The target is a DinB family protein from Actinomycetes.

Target sequence: MAHTSFERVAAVTTSHSERDVLEAFLDHFRETIANSLDGLDEQQARTRLVPSLTTPIGLVGHCTADERSWFQLVVEGRPEAELSGPRSSQDASWLVPDDTSVADVLAAYRTTCAESREIAARFDLDHEFAYEDGRFTLRWIYVHMIEELARHAGHADILREQITSG

Starting minibinder sequence: MTLEEEFEALYEEARKLLRKIGDNEEAKAAIGVVQYYKFQHNSSPLRGTPEAYEQLISVARAAIRELRKLLKEQEARGGQ

The predicted pose of the binder on its target:
Amino acid sequence: MAHTSFERVAAVTTSHSERDVLEAFLDHFRETIANSLDGLDEQQARTRLVPSLTTPIGLVGHCTADERSWFQLVVEGRPEAELSGPRSSQDASWLVPDDTSVADVLAAYRTTCAESREIAARFDLDHEFAYEDGRFTLRWIYVHMIEELARHAGHADILREQITSG
Amino acid sequence: MTLEEEFEALYEEARKLLRKIGDNEEAKAAIGVVQYYKFQHNSSPLRGTPEAYEQLISVARAAIRELRKLLKEQEARGGQ
Repeated sequence: MAHTSFERVAAVTTSHSERDVLEAFLDHFRETIANSLDGLDEQQARTRLVPSLTTPIGLVGHCTADERSWFQLVVEGRPEAELSGPRSSQDASWLVPDDTSVADVLAAYRTTCAESREIAARFDLDHEFAYEDGRFTLRWIYVHMIEELARHAGHADILREQITSG
Repeated sequence: MTLEEEFEALYEEARKLLRKIGDNEEAKAAIGVVQYYKFQHNSSPLRGTPEAYEQLISVARAAIRELRKLLKEQEARGGQ
């Protein structure tokens, strides 16, 4: 039976499996990012409250690009032309077109996360991947994704507070 | 040339040096520092500012100095 991501993190507090702990945290923050738009309408999700390109919907778009960059491009080795969208290094990752709804962005995010899980499942934590002449283990990639998503969840929390306060 | 273009040129130079050096842990660490700073920059709300690129440029130049030193040492030791 499937548990919520929060319950999965709680269930691994004594786990001796590094992989189970890392995946529980990664999936928890994936769900946190997916839920960060809950209760926001289309205009609220696009509200620009800071000088940067950062908006609630843009954070989800950028996190989708993070998944794509690390799992499709780096882990799977997918050619850039075959990626499902922009890489996280591109401004396009933050810019959600006006005709792409909140629901569409969330669906794309969840689909991309599911694909990331399938890709990662083929490798152990010690497997090394090349990216731009650097070498990265799946373990390192997992930890880096966790830090990225946790930081962006914090950004989303503050933006949501500002948008919904009053 | 923009600061972004300057960083990218330095990054590519670092990658070329790494390829010439090959399998060397100190070289991997040097490029790893540049790459981690680049990844943090790409996710930062402050990305793209002149100050952020000046940091990336500084980090890339430090890595290039180390990589050039390593390549020179490698060529002196075992160049055939």

All structures and effects on binding described here are computed predictions, not measurements.

## Variant 1: Y36R + R47K

Y36R + R47K gives a far poorer predicted binder than the starting design, which remains the template, the best design so far and the basis for the next variant. In the template, Y36 on binder helix 2 lies against target W140 and E147 and hydrogen-bonds to E147, while binder loop residue R47 rests on target W94.

The variant cannot be placed on the target with confidence, so its contacts are unknown. Arginine could in principle pair with a glutamate, but it lacks tyrosine's ring, and lysine lacks the flat guanidinium group that suits a tryptophan face. Either loss could be responsible.

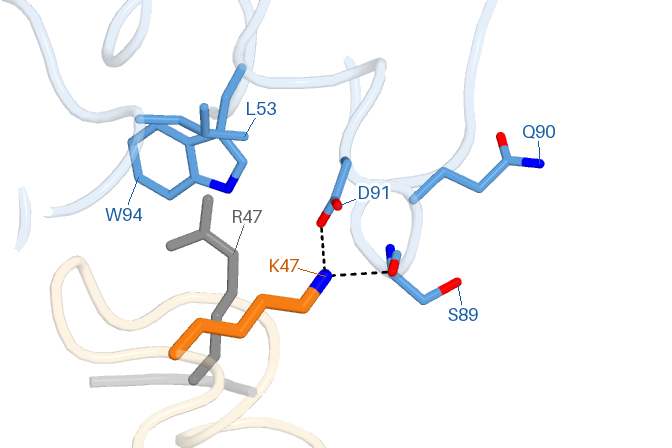
Binder replacement R47K, with the old side chain gray, the new one orange, and target L53, S89, Q90, D91 and W94 blue. The close-ups each come from a single predicted structure, whose polar contacts are dashed; the text counts only contacts that most of the models share.

## Variant 2: N42D

N42D leaves the prediction essentially unchanged and is not kept. At this helix 2 position, aspartate sits against target S89 just as the similarly shaped asparagine does. A salt bridge between binder K38 and target E132 disappears without evident cost, suggesting that it contributes little.

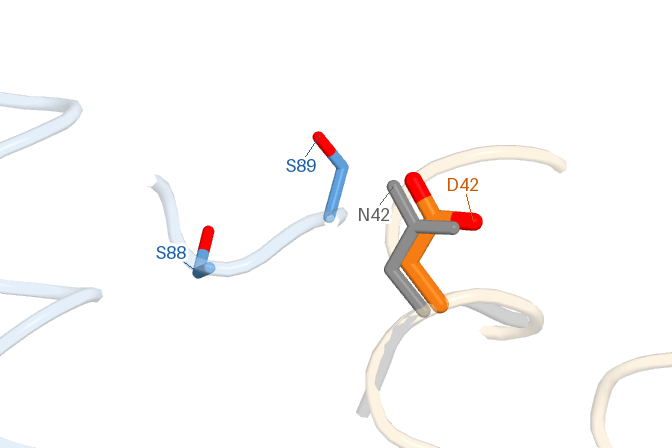
Binder replacement N42D beside target S88 and S89.

## Variant 3: Y11G + P45I

The calculation strongly disfavors Y11G + P45I, and the template stands. Y11, on binder helix 1, lies against target E132 and hydrogen-bonds to it, and binder loop residue P45 touches target H155.

No reliable arrangement emerges for the variant. Glycine removes the side chain and tends to destabilize helices, while isoleucine frees a backbone that proline restrains. The two effects cannot be separated here.

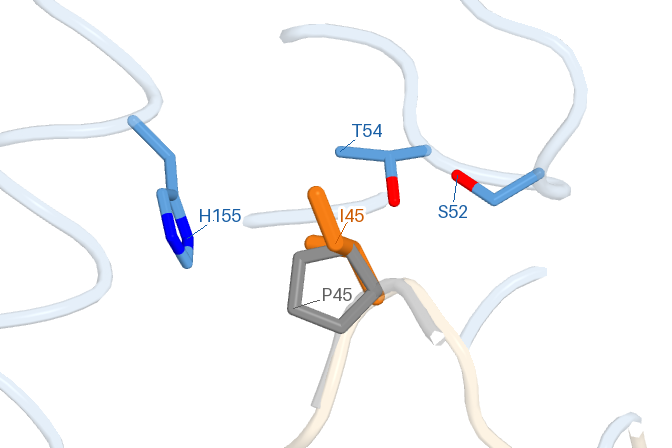
Binder replacement P45I near target S52, T54 and H155.

## Variant 4: R15A + P45T

R15A + P45T is a much poorer predicted binder and is dropped. In the template, R15 on helix 1 lies across target E132 and D133, hydrogen-bonding to the backbone of E132 and forming a salt bridge with D133.

Alanine's side chain can make neither bond, and threonine removes the proline ring that meets target H155. Both are plausible causes, but the modelled complex is too uncertain to show what happens.

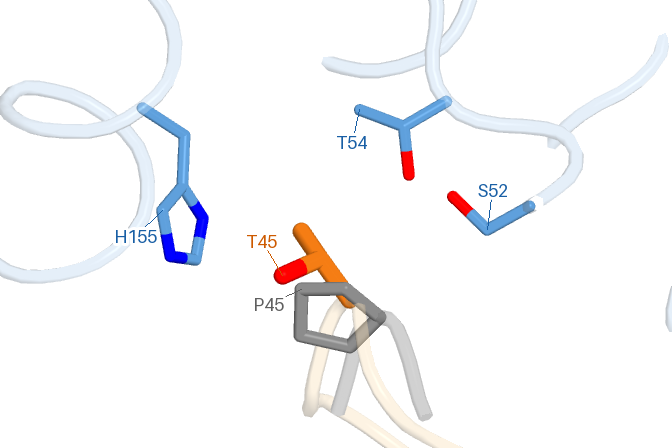
Binder replacement P45T with target S52, T54 and H155.

## Variant 5: E12K

The calculation is indifferent to E12K, so the template stays. Neither side chain at this helix 1 position keeps a lasting contact with the target, which probably explains why reversing the charge is tolerated. Elsewhere, binder K38 loses its salt bridge to target E132 and binder R47 leaves target W94, with no apparent penalty.

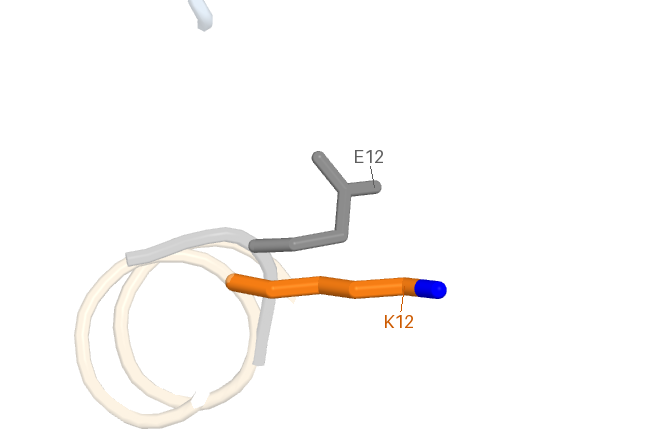
Binder replacement E12K, with no target residue close enough to draw.

## Variant 6: R15V + F39L

R15V + F39L is heavily disfavored by the calculation and is set aside. F39, on binder helix 2, nestles among target W70, Y131, F136 and W140. Leucine is also hydrophobic, but it is smaller and may fill this aromatic pocket less well. Valine, meanwhile, cannot reproduce the polar bonds from binder R15 to target E132 and D133. With no trustworthy model of the complex, neither replacement can be singled out.

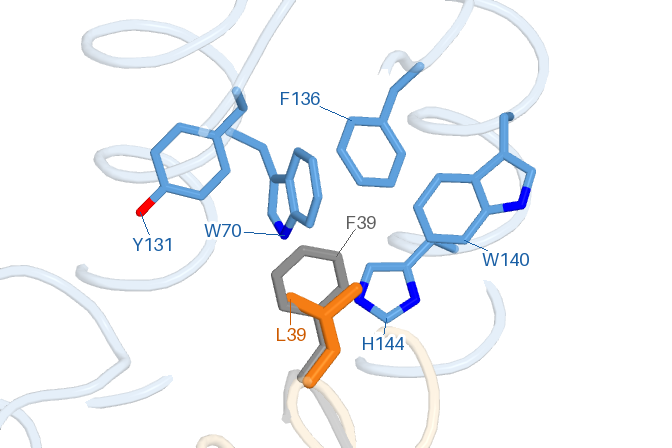
Binder replacement F39L among target W70, Y131, F136, W140 and H144.

## Variant 7: R15H + N42Q

With R15H + N42Q, the design is a far poorer predicted binder, and neither replacement is kept. Binder H15 touches and hydrogen-bonds to target D133, but the salt bridge and the contacts with target E132 are gone. Nearby, binder Y11 no longer lies against target E132, nor binder L18 and R19 against target D133.

Binder Q42 preserves the contact with target S89. Suspicion therefore falls on the short, mostly uncharged histidine, although it is not tested alone.

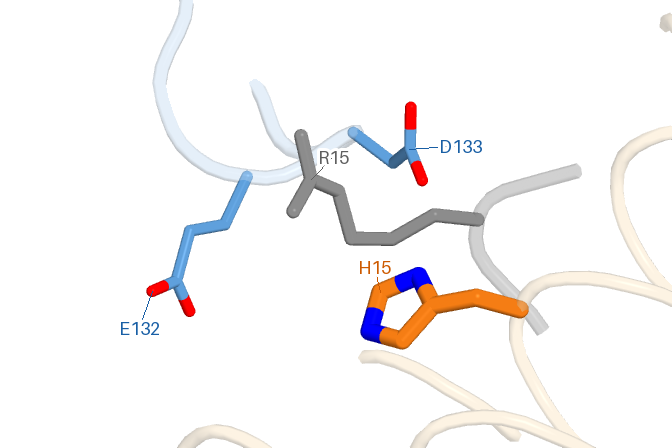
Binder replacement R15H beside target E132 and D133.

## Variant 8: K28Y

K28Y makes a better predicted binder and becomes the template. The lysine, on helix 2, has no persistent partner on the target, whereas the tyrosine lies against target R135 and hydrogen-bonds to it. A neutral ring with a hydroxyl plausibly suits an arginine better than another positive charge does.

Binder F39 also gains contact with target H144. Binder R15 stops lying against target D133 but keeps their salt bridge.

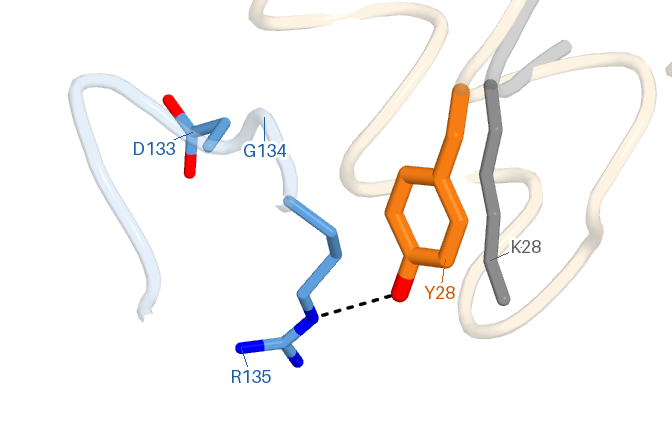
Binder replacement K28Y near target D133, G134 and R135.

## Variant 9: N42D

On the template carrying K28Y, N42D is neither favored nor disfavored and is not adopted. The aspartate again keeps the contact with target S89. Binder S43 gains a hydrogen bond to target H152 while binder Q40 loses its bond to target R151, changes that may offset each other.

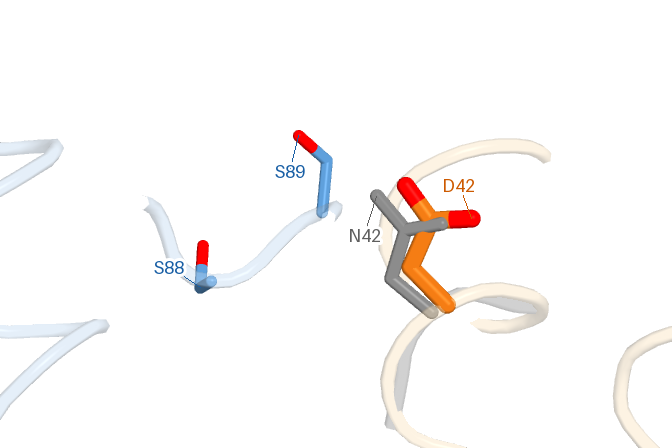
Binder replacement N42D with target S88 and S89.

## Variant 10: R15F + Y28F

A much poorer predicted binder results from R15F + Y28F, so the template is retained. Binder F15 lies against target E132 and D133 without arginine's hydrogen bond or salt bridge. Binder F28 still meets target R135 but has no hydroxyl to bond with it. Binder Q35 also loses its hydrogen bond to the backbone of target E132.

Both rings make contact, which suggests that packing alone cannot replace the polar bonds at one or both sites.

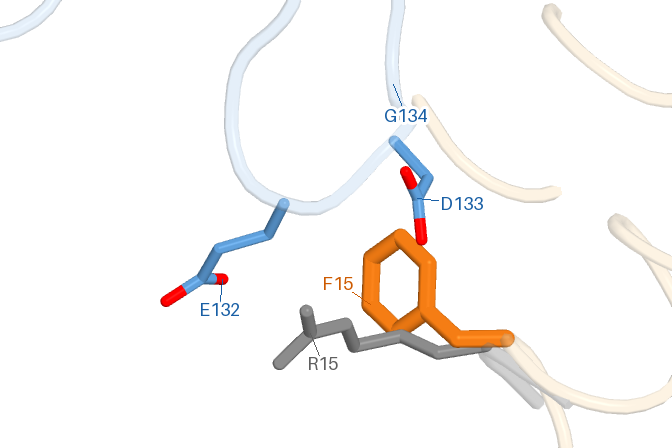
Binder replacement R15F near target E132, D133 and G134.

## Variant 11: R19Y

The calculation disfavors R19Y, and it is discarded. R19, on binder helix 1, rests against target D133 and forms a salt bridge with it, while tyrosine finds no stable contact. Because the replacement is made alone, it is fairly direct evidence that a positive charge facing this aspartate helps in the model.

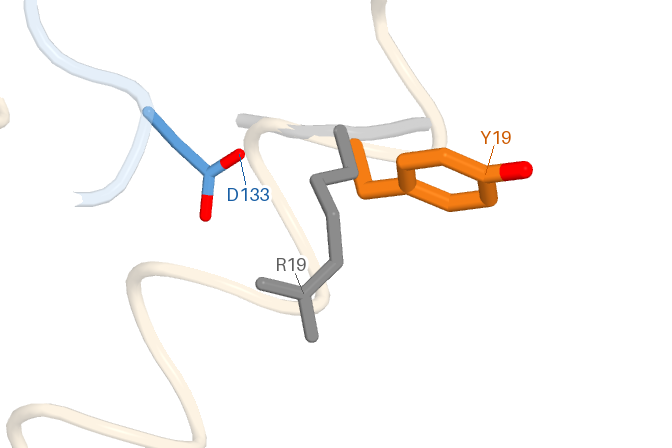
Binder replacement R19Y with target D133.

## Variant 12: G79K

G79K makes no appreciable difference to predicted binding and is not carried forward. The position lies in the binder's C-terminal tail, where neither glycine nor lysine steadily engages the target.

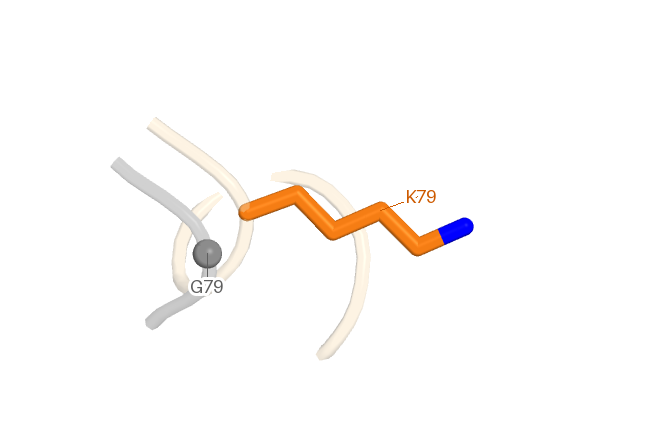
Binder replacement G79K, with no target residue near enough to show.

## Variant 13: Q40W

Q40W comes out about level with the template, which stays in place. Q40, on binder helix 2, hydrogen-bonds to target E147 and R151. Tryptophan gives up those bonds and lies against R151 instead. Its broad ring may compensate for them, or the position may simply matter little.

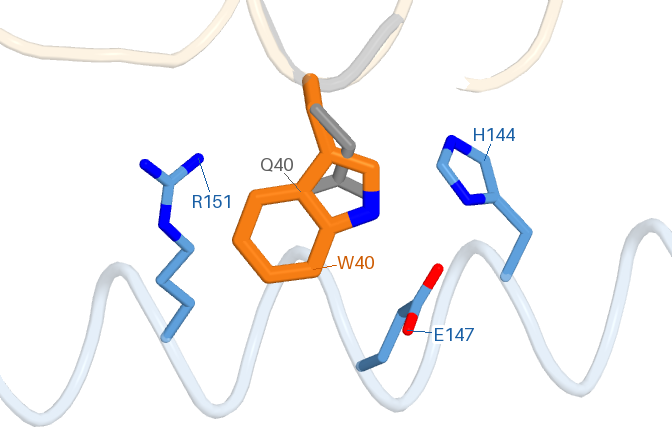
Binder replacement Q40W near target H144, E147 and R151.

## Variant 14: L18K + N42D

L18K + N42D is favored by the calculation, and both replacements join K28Y in the template. On binder helix 1, L18 rests against target D133, whereas K18 only grazes it. Binder D42 stays against target S89.

Elsewhere, binder R15 settles back against target D133, binder D23 forms a salt bridge with target R135, and binder Y28 reaches target G134. Binder Q40 loses its hydrogen bond to target R151.

N42D alone is neutral on the same template, so the gain probably comes from L18K or from the combination. Extra positive charge near the target's acidic loop may help, but the lysine's own contacts do not explain the result.

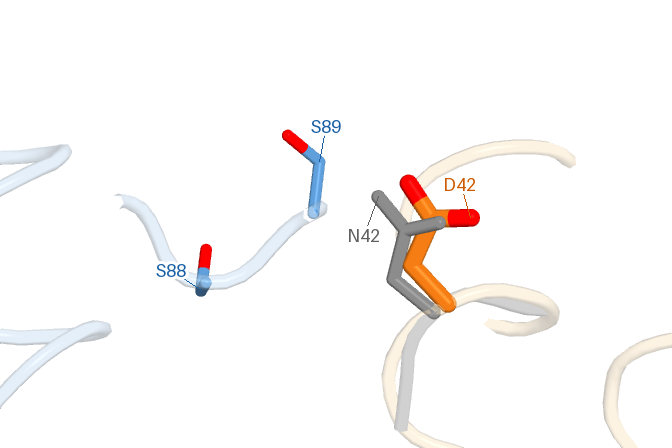
Binder replacement N42D next to target S88 and S89.

## Variant 15: Y11E

Y11E yields a poorer predicted binder and is not kept. The helix 1 tyrosine lies against target E132 and hydrogen-bonds to it. Glutamate loses both interactions and brings a negative charge close to that same carboxylate, so repulsion probably adds to the cost.

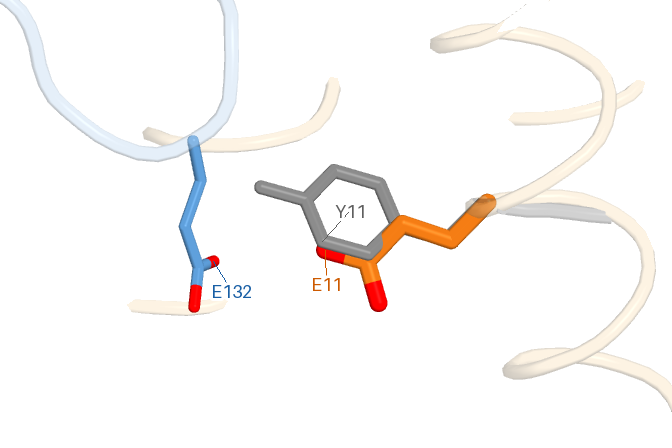
Binder replacement Y11E beside target E132.

## What the target wants from a binder

The best design is variant 14, which carries L18K + K28Y + N42D. It is a far better predicted binder than the start, and its interface is modelled with confidence.

Final sequence: MTLEEEFEALYEEARKLKRKIGDNEEAYAAIGVVQYYKFQHDSSPLRGTPEAYEQLISVARAAIRELRKLLKEQEARGGQ

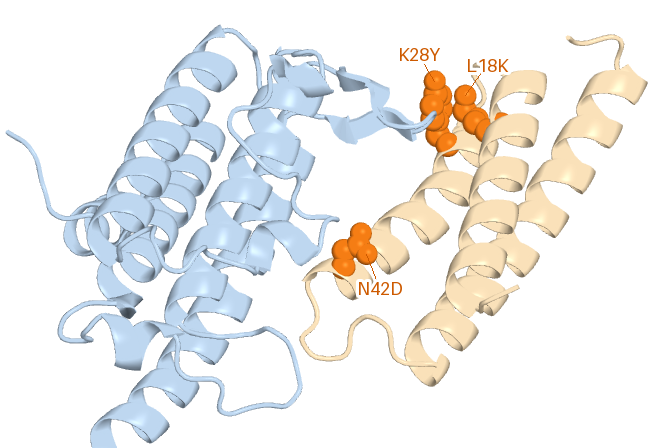
The final complex, with the target pale blue, the binder pale orange, and the side chains changed by L18K + K28Y + N42D as orange spheres.

The predictions favor hydrogen-bond donors and positive charge facing the target's acidic E132 and D133: tyrosine at binder position 11 and arginine at 15 and 19. Binder Q35 adds hydrogen bonds to the backbone of target Y131 and E132. Nearby target R135 calls for different chemistry, and in the final model it meets the ring of binder Y28 and forms salt bridges with binder D23 and E25.

On helix 2, the favored designs keep aromatic side chains: binder F39 among target W70, Y131, F136, W140 and H144, and binder Y36 against target W140 and E147. Further along, binder S43 hydrogen-bonds to target E148 and H152, and binder P45 and R47 touch target H155 and W94, respectively. Binder positions 15, 36, 39, 45 and 47 change only in paired replacements, so their individual importance is inferred. Positions 12, 40, 42 and 79 tolerate the single replacements tried.

The predictions argue against placing an acid beside target E132, giving up the salt bridges to target D133, or leaving a lysine where a tyrosine can meet target R135. More tentatively, they also discourage removing the binder's rings at positions 36, 39 and 45.